Minibinder variants against a Micromonosporaceae protein

The target was a peptidoglycan binding-like domain-containing protein from Micromonosporaceae.

Target sequence: MFRRLLRLGLTALLTVTTVGGAVAISSPAQAALPHCNGAGVYTSTWSGARGATAWIPAYVSSTINFNCLLIRGDHSSGVGELQRTLTGIYSRYLGPNGVDNDFGGYTQSALRSVQADIGISADGEYGPQTRDNLCWRWTGSDNSCIWLNNNH

Starting binder sequence: SEEKRLLKEIEKILREAIKKVRKAKKEGKDARAKFIKIITRLVGKFKKKFPALRDELKEFFQKVAASGKSGEEQLEAFEKKLEELLEEAEELRQ

Backbone model:
Amino acid sequence: MFRRLLRLGLTALLTVTTVGGAVAISSPAQAALPHCNGAGVYTSTWSGARGATAWIPAYVSSTINFNCLLIRGDHSSGVGELQRTLTGIYSRYLGPNGVDNDFGGYTQSALRSVQADIGISADGEYGPQTRDNLCWRWTGSDNSCIWLNNNH
Amino acid sequence: SEEKRLLKEIEKILREAIKKVRKAKKEGKDARAKFIKIITRLVGKFKKKFPALRDELKEFFQKVAASGKSGEEQLEAFEKKLEELLEEAEELRQ
Repeated sequence: MFRRLLRLGLTALLTVTTVGGAVAISSPAQAALPHCNGAGVYTSTWSGARGATAWIPAYVSSTINFNCLLIRGDHSSGVGELQRTLTGIYSRYLGPNGVDNDFGGYTQSALRSVQADIGISADGEYGPQTRDNLCWRWTGSDNSCIWLNNNH
Repeated sequence: SEEKRLLKEIEKILREAIKKVRKAKKEGKDARAKFIKIITRLVGKFKKKFPALRDELKEFFQKVAASGKSGEEQLEAFEKKLEELLEEAEELRQ
């Protein structure tokens, strides 16, 4: 009985539901973030997918920073990696140019559609909330995807 | 009680997911793509309110993705997993 409640998450959810997740994804912190200028490699620690990789939009400087934004008008390889997941995993149409590294109207519409389907704010703008809720294309394959591990 | 209300919500979400999986199995086409679509949406529905169940489904997906199963075998395994979770929720609500 107790292990079943833990497995379904009812006990943990009932004790923690009002605190953690909603605060961690507040809009003001998003608005202060840099725009992604490229991409970095995430390596999965999920059981069954340990060592699998995905390219994630990033602000690349002396370090790789995945806390970054993409909005309409942005151009980078980070936009390209977002586009690859939107079309490869989520089967969204990206317009006649496909994956073109340009965050245009087709990419905005595709992103908004996926955000609605996965149950987050469907604003058509990429940030940490979207990053954490997308299943990212497994490198070189449209046959599987990985979520970022947010055990932290 | 609040616990029973939450279990009823989980059961509703799981029944809807099972219905979609069964429809995808009947259609027979694009089984892997349909599996990915259904489970990623289901994970989204559990995201904030039921984080342990969300993570269990993510882990299930990662294991099935690594297993070498065909898309049809993935849908079969997914249906079985969902039925187990539904039965568990119904049992706990009693």

Nothing was measured, and all structures and outcomes here were computed predictions.

Variant 1. Phe61Lys replaced a ring in binder helix 3 that lay against target Cys145 and Trp147. The replacement was predicted to reduce affinity greatly relative to the starting design and was dropped. The binder could no longer be placed reliably on the target, possibly because burying a charge on this largely nonpolar patch was costly.

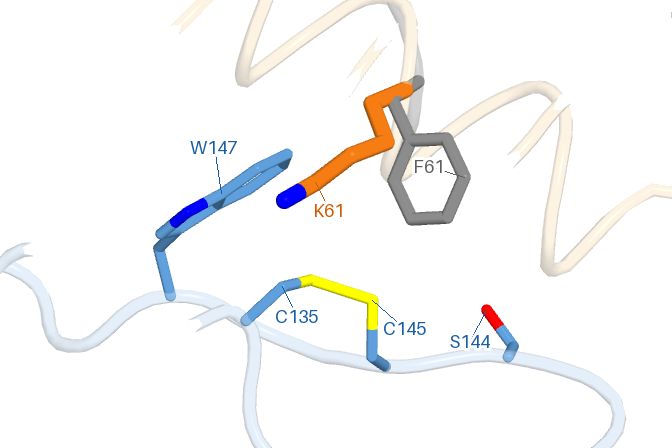
Phe61Lys laid onto the earlier pose, with the old side chain gray, the new one orange, and target residues including Cys145 and Trp147 blue. In every panel, a dashed line is a polar contact in that particular model; a bond that most other predictions lack is treated as absent in the text.

Variant 2. Ala52Val enlarged a helix 3 residue that only grazed target Leu6, Leu8 and Gly9. It was annotated as probably neutral for predicted binding and was not kept. Valine rested against target Gly9, apparently adding too little contact to matter.

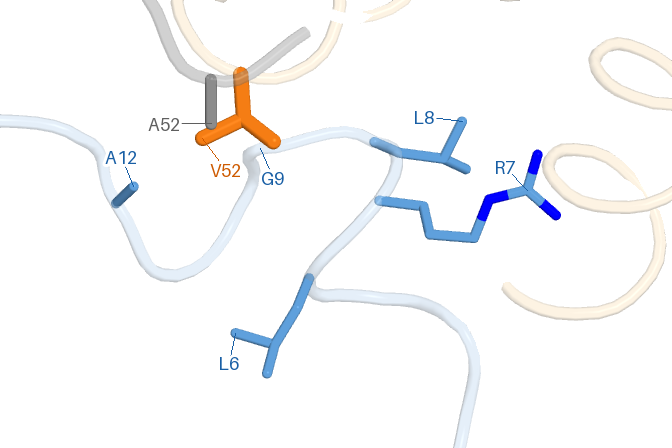
Ala52Val beside target Leu6, Leu8 and Gly9.

Variant 3. Arg32Lys, Gln62Lys and Leu85Lys were made together. Arg32 in helix 2 had touched target Asn143, while Leu85 in helix 4 had no lasting target contact. Gln62 in helix 3 had met target Trp46, Ala49 and Ile146 and hydrogen-bonded to the Cys145 backbone. With these replacements, the binder was expected to bind far worse, so the starting design stayed. No reliable pose emerged. Losing the glutamine's hydrogen bond may have contributed, but the three effects could not be separated.

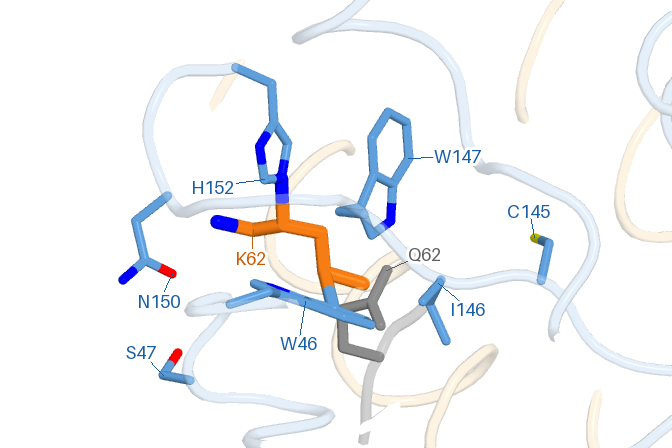
Gln62Lys with target Trp46, Cys145, Ile146 and Trp147.

Variant 4. Lys47Thr shortened a helix 2 side chain that leaned on target Ile120 and Asn133. Given this replacement, the model expected improved binding, and the variant became the best design so far. Threonine only brushed target Asn133, so added contact did not explain the gain. Removing a long, charged side chain from beside the target's nonpolar Ile120 may have helped.

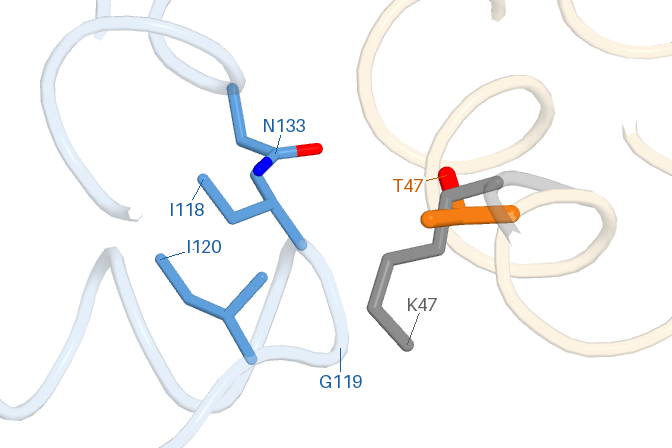
Lys47Thr near target Ile118, Ile120 and Asn133.

Variant 5. Arg32Glu, Phe61Tyr and Gln62His were added to the Thr47 design. Arg32 had touched target Asn143, and Phe61 target Cys145 and Trp147. Gln62 had met target Trp46 and Ile146 and bonded to the Cys145 backbone. Predicted affinity showed an improvement over the best design so far, and all three were carried forward. Glu32 still touched target Asn143, while Tyr61 kept the ring's contacts and hydrogen-bonded to the target's Cys145 backbone. His62 spread across target Trp46, Gly48, Ala49, Ile146 and Trp147, bonding to the Trp147 backbone. Elsewhere, binder Asp55 bonded to target Asn150 and binder Leu92 reached target Arg4, while binder Ala66 left target Ala49. Fuller pairing with the target loop's backbone was a plausible reason, though no single replacement could be credited.

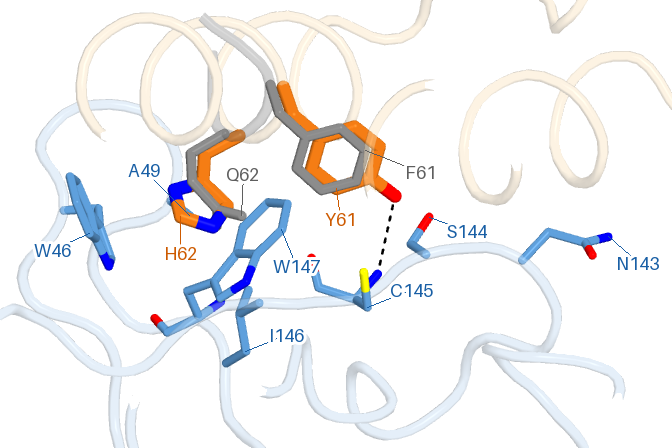
Gln62His and Phe61Tyr with target Trp46, Cys145, Ile146 and Trp147.

Variant 6. Leu92Met changed a helix 4 residue lying against target Met1, Arg4, Leu5 and Leu8. It was flagged as probably indistinguishable in predicted binding from the best design so far, and leucine stayed. Methionine met target Arg7 and Leu10 instead. Binder Leu53 switched from target Leu8 to Leu6, binder Glu88 left target Arg4 and Arg7 for Arg3, and binder Glu91 formed a salt bridge with that same Arg3. The exchanges apparently balanced out.

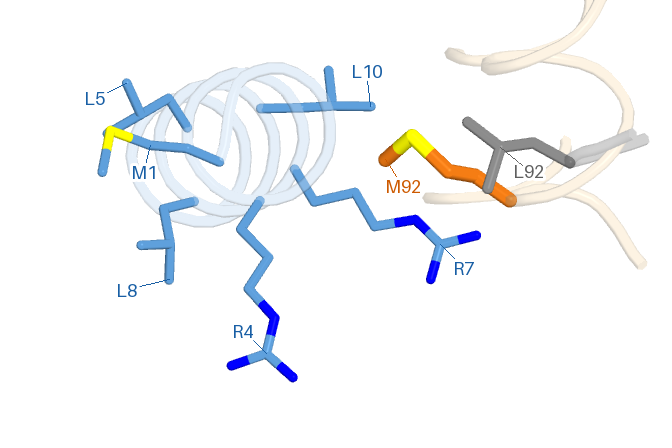
Leu92Met among target Arg4, Leu5, Arg7, Leu8 and Leu10.

Variant 7. Leu53Lys put a charge where helix 3 had contacted target Leu8. The replacement was computed to be neutral for affinity and was set aside. Lysine found no stable partner, binder Leu7 lost target Leu10, and binder Glu88 lost target Arg4 and Arg7. These contacts with the target's N-terminal segment seemed to contribute little.

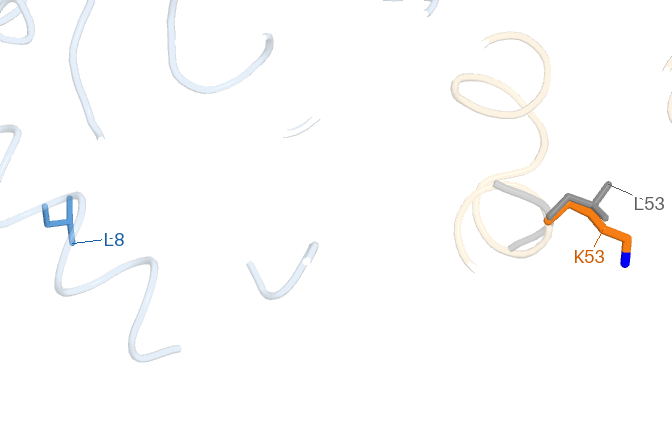
Leu53Lys beside target Leu8.

Variant 8. Tyr61Asn removed the ring that lay on target Cys145 and Trp147 and bonded to the Cys145 backbone. The prediction marked it as probably a neutral change, and tyrosine was retained. Asparagine preserved both the backbone hydrogen bond and the Trp147 contact, and binder Ala65 reached target Trp138. A smaller, uncharged side chain able to make that bond could apparently stand in for the ring.

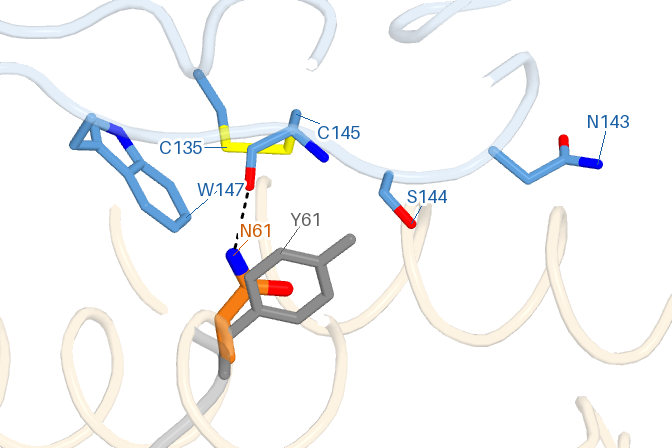
Tyr61Asn with target Cys145 and Trp147.

Variant 9. Ile36Pro, Thr40Val and His62Gln were combined. In helix 2, Ile36 had touched target Ile89, Asn143 and Ser144, and Thr40 target Tyr90 and Trp147. His62 had bridged the target loops carrying Trp46 and Trp147. With these changes, the binder was predicted to bind much worse than the best design so far, and none was kept. Pro36 retained only target Asn143, Val40 added target Ile89 and Cys135, and Gln62 kept the backbone bond but covered less surface. Binder Lys37, Ala65 and Ala66 gained contacts, whereas binder Asp55, Lys58 and Glu59 lost theirs with target Asn150, Trp46 and Ser47, respectively. Proline, which lacks the amide hydrogen a helix uses, was a likely culprit but was not tested alone.

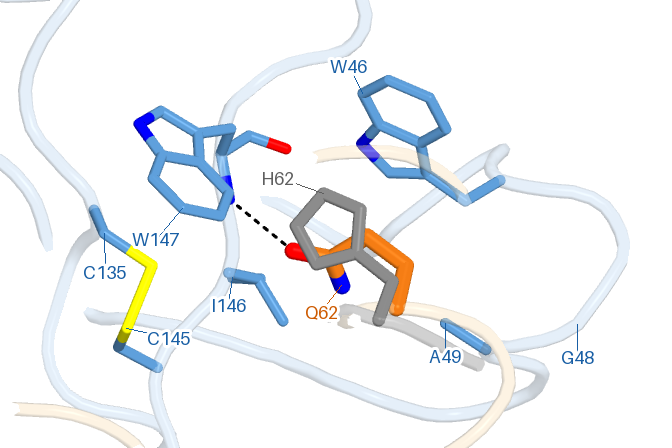
His62Gln with target Trp46, Ala49, Ile146 and Trp147.

Variant 10. Ile36Trp, Leu53Phe and Glu59Asp came next. Ile36 had contacted target Ile89, Asn143 and Ser144, and Leu53 target Leu8. Glu59 in helix 3 had touched target Trp46 and hydrogen-bonded to Ser47. Given this set, the model expected sharply diminished binding, and it was discarded. The binder shifted, with Trp36 on target Ile89, Tyr90 and Cys145, Phe53 on target Leu6, and Asp59 on target Trp46 without the Ser47 bond. Binder Leu7, Thr40 and Glu88 also lost contacts. The bulky tryptophan may have displaced the binder, although the other replacements could have shared the blame.

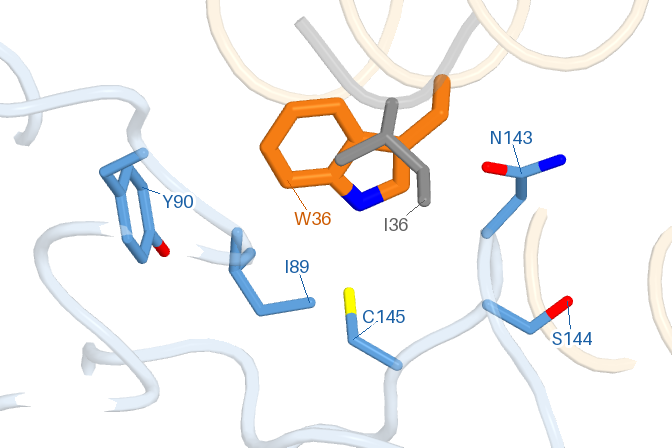
Ile36Trp with target Ile89, Tyr90, Asn143 and Cys145.

Variant 11. Tyr61Lys replaced the tyrosine that rested on target Cys145 and Trp147 and bonded to the Cys145 backbone. Predicted affinity showed a steep decline from the best design so far, so tyrosine stayed. As with Phe61Lys, no trustworthy pose was found. Since asparagine had been tolerated, lysine's charge or length was a likelier cause than loss of the ring.

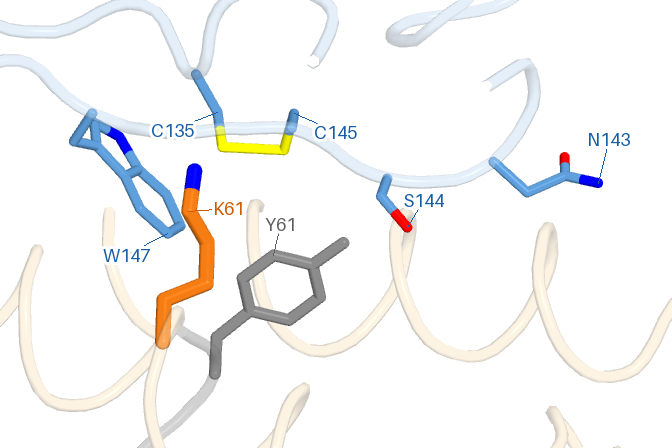
Tyr61Lys laid onto the earlier pose beside target Cys145 and Trp147.

Variant 12. Lys49Gly removed a binder loop side chain that skimmed target Leu13. Its modelled binding was flagged as probably no different from that of the best design so far, and it was not adopted. Glycine made no persistent contact, and binder Leu92 lost target Leu8. The lysine had presumably supplied little.

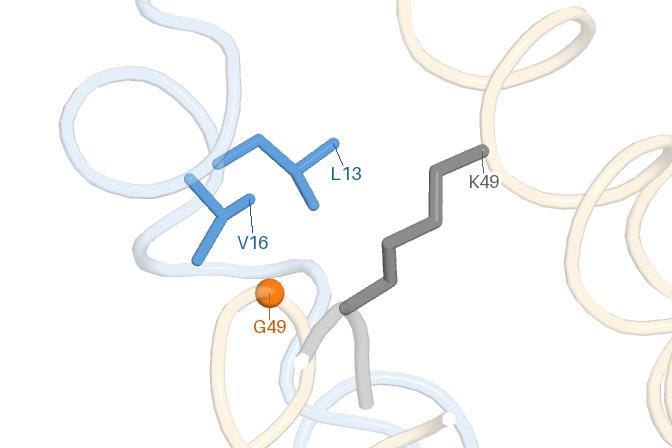
Lys49Gly near target Leu13 and Val16.

Variant 13. Asp55Asn took the charge off a helix 3 residue that hydrogen-bonded to target Asn150. The replacement was predicted to leave affinity about the same and was not kept. Asparagine lost the bond and only grazed target Trp46, while binder Leu92 again left target Leu8. This hydrogen bond, gained in variant 5, therefore looked dispensable.

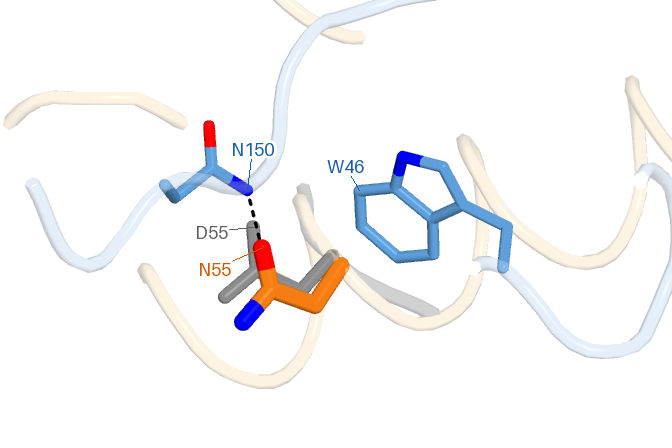
Asp55Asn with target Trp46 and Asn150.

Variant 14. Glu91Gln neutralized a helix 4 residue that formed a salt bridge with target Arg4. It was annotated as probably neutral for computed binding, and glutamate stayed. Glutamine held no steady contact. The bridge may have been worth little because water competes well for charged groups.

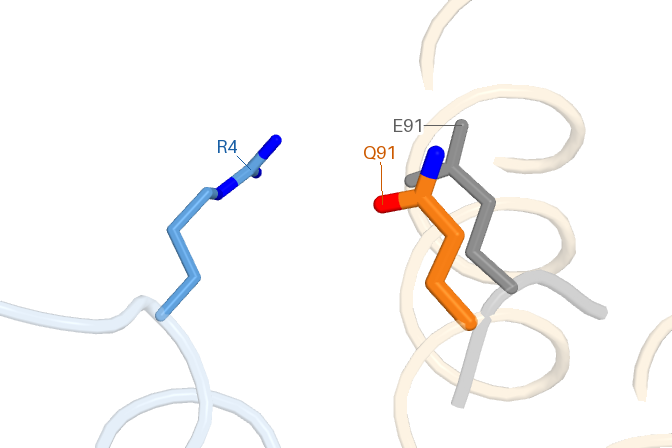
Glu91Gln beside target Arg4.

Variant 15. Ile36Met put an unbranched side chain where isoleucine had touched target Ile89, Asn143 and Ser144. With this replacement, the binder was predicted to bind better than the best design so far, and it was kept. Methionine held those contacts and also reached target Cys145. Binder Glu32 and Lys37 gained hydrogen bonds to target Ser144 and Ser91, respectively, and binder Ala33 met target Asn143. In exchange, binder Thr40, Glu59 and His62 lost target Tyr90, Ser47 and Ala49, respectively. Tryptophan had also reached Cys145 but had left Asn143 and Ser144, so methionine's advantage may have been the flexibility to follow this target loop.

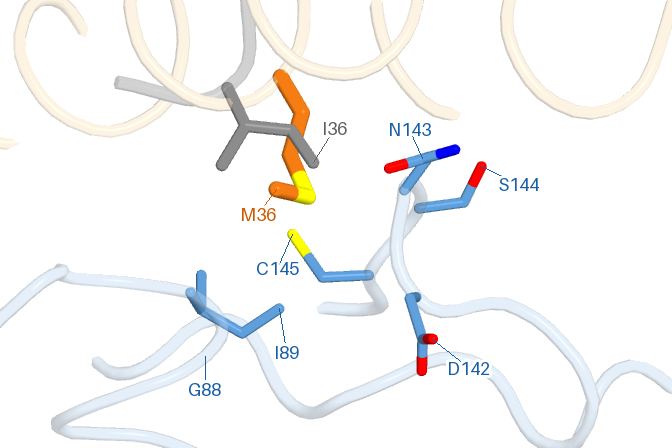
Ile36Met with target Ile89, Asn143, Ser144 and Cys145.

Variant 15 was the best design overall. It carried Arg32Glu, Ile36Met, Lys47Thr, Phe61Tyr and Gln62His and was predicted to bind far better than the starting design.

Final binder sequence: SEEKRLLKEIEKILREAIKKVRKAKKEGKDAEAKFMKIITRLVGKFTKKFPALRDELKEFYHKVAASGKSGEEQLEAFEKKLEELLEEAEELRQ

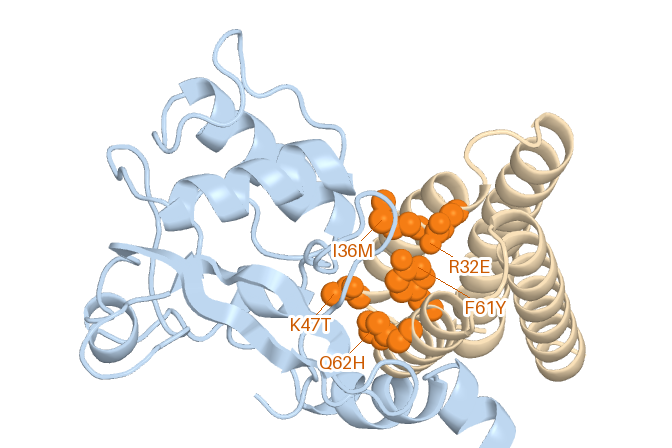
The final complex, with the target pale blue, the binder pale orange, and side chains that differ from the start as orange spheres.

The predictions favored a binder whose helices 2 and 3 fitted closely around the target loop from Asn143 to Trp147, with support from target Trp46 and Ile89. Binder position 61 suited an uncharged side chain against target Trp147, with tyrosine and asparagine both bonding to the Cys145 backbone. Position 36 favored flexible, nonpolar methionine. Position 47 favored threonine over lysine, and in the final model it bonded to the target's Ile118 backbone. Binder His62, bonded to the target's Trp147 backbone, and binder Glu32, beside target Asn143 and Ser144, were supported only as part of a group.

The predictions most clearly disfavored lysine at binder position 61. Proline or tryptophan at 36 and lysine at 62 also warranted caution, though each appeared only in a combination. Single replacements at binder positions 49, 52, 53, 91 and 92, facing the target's N-terminal segment, and at 55 made little predicted difference.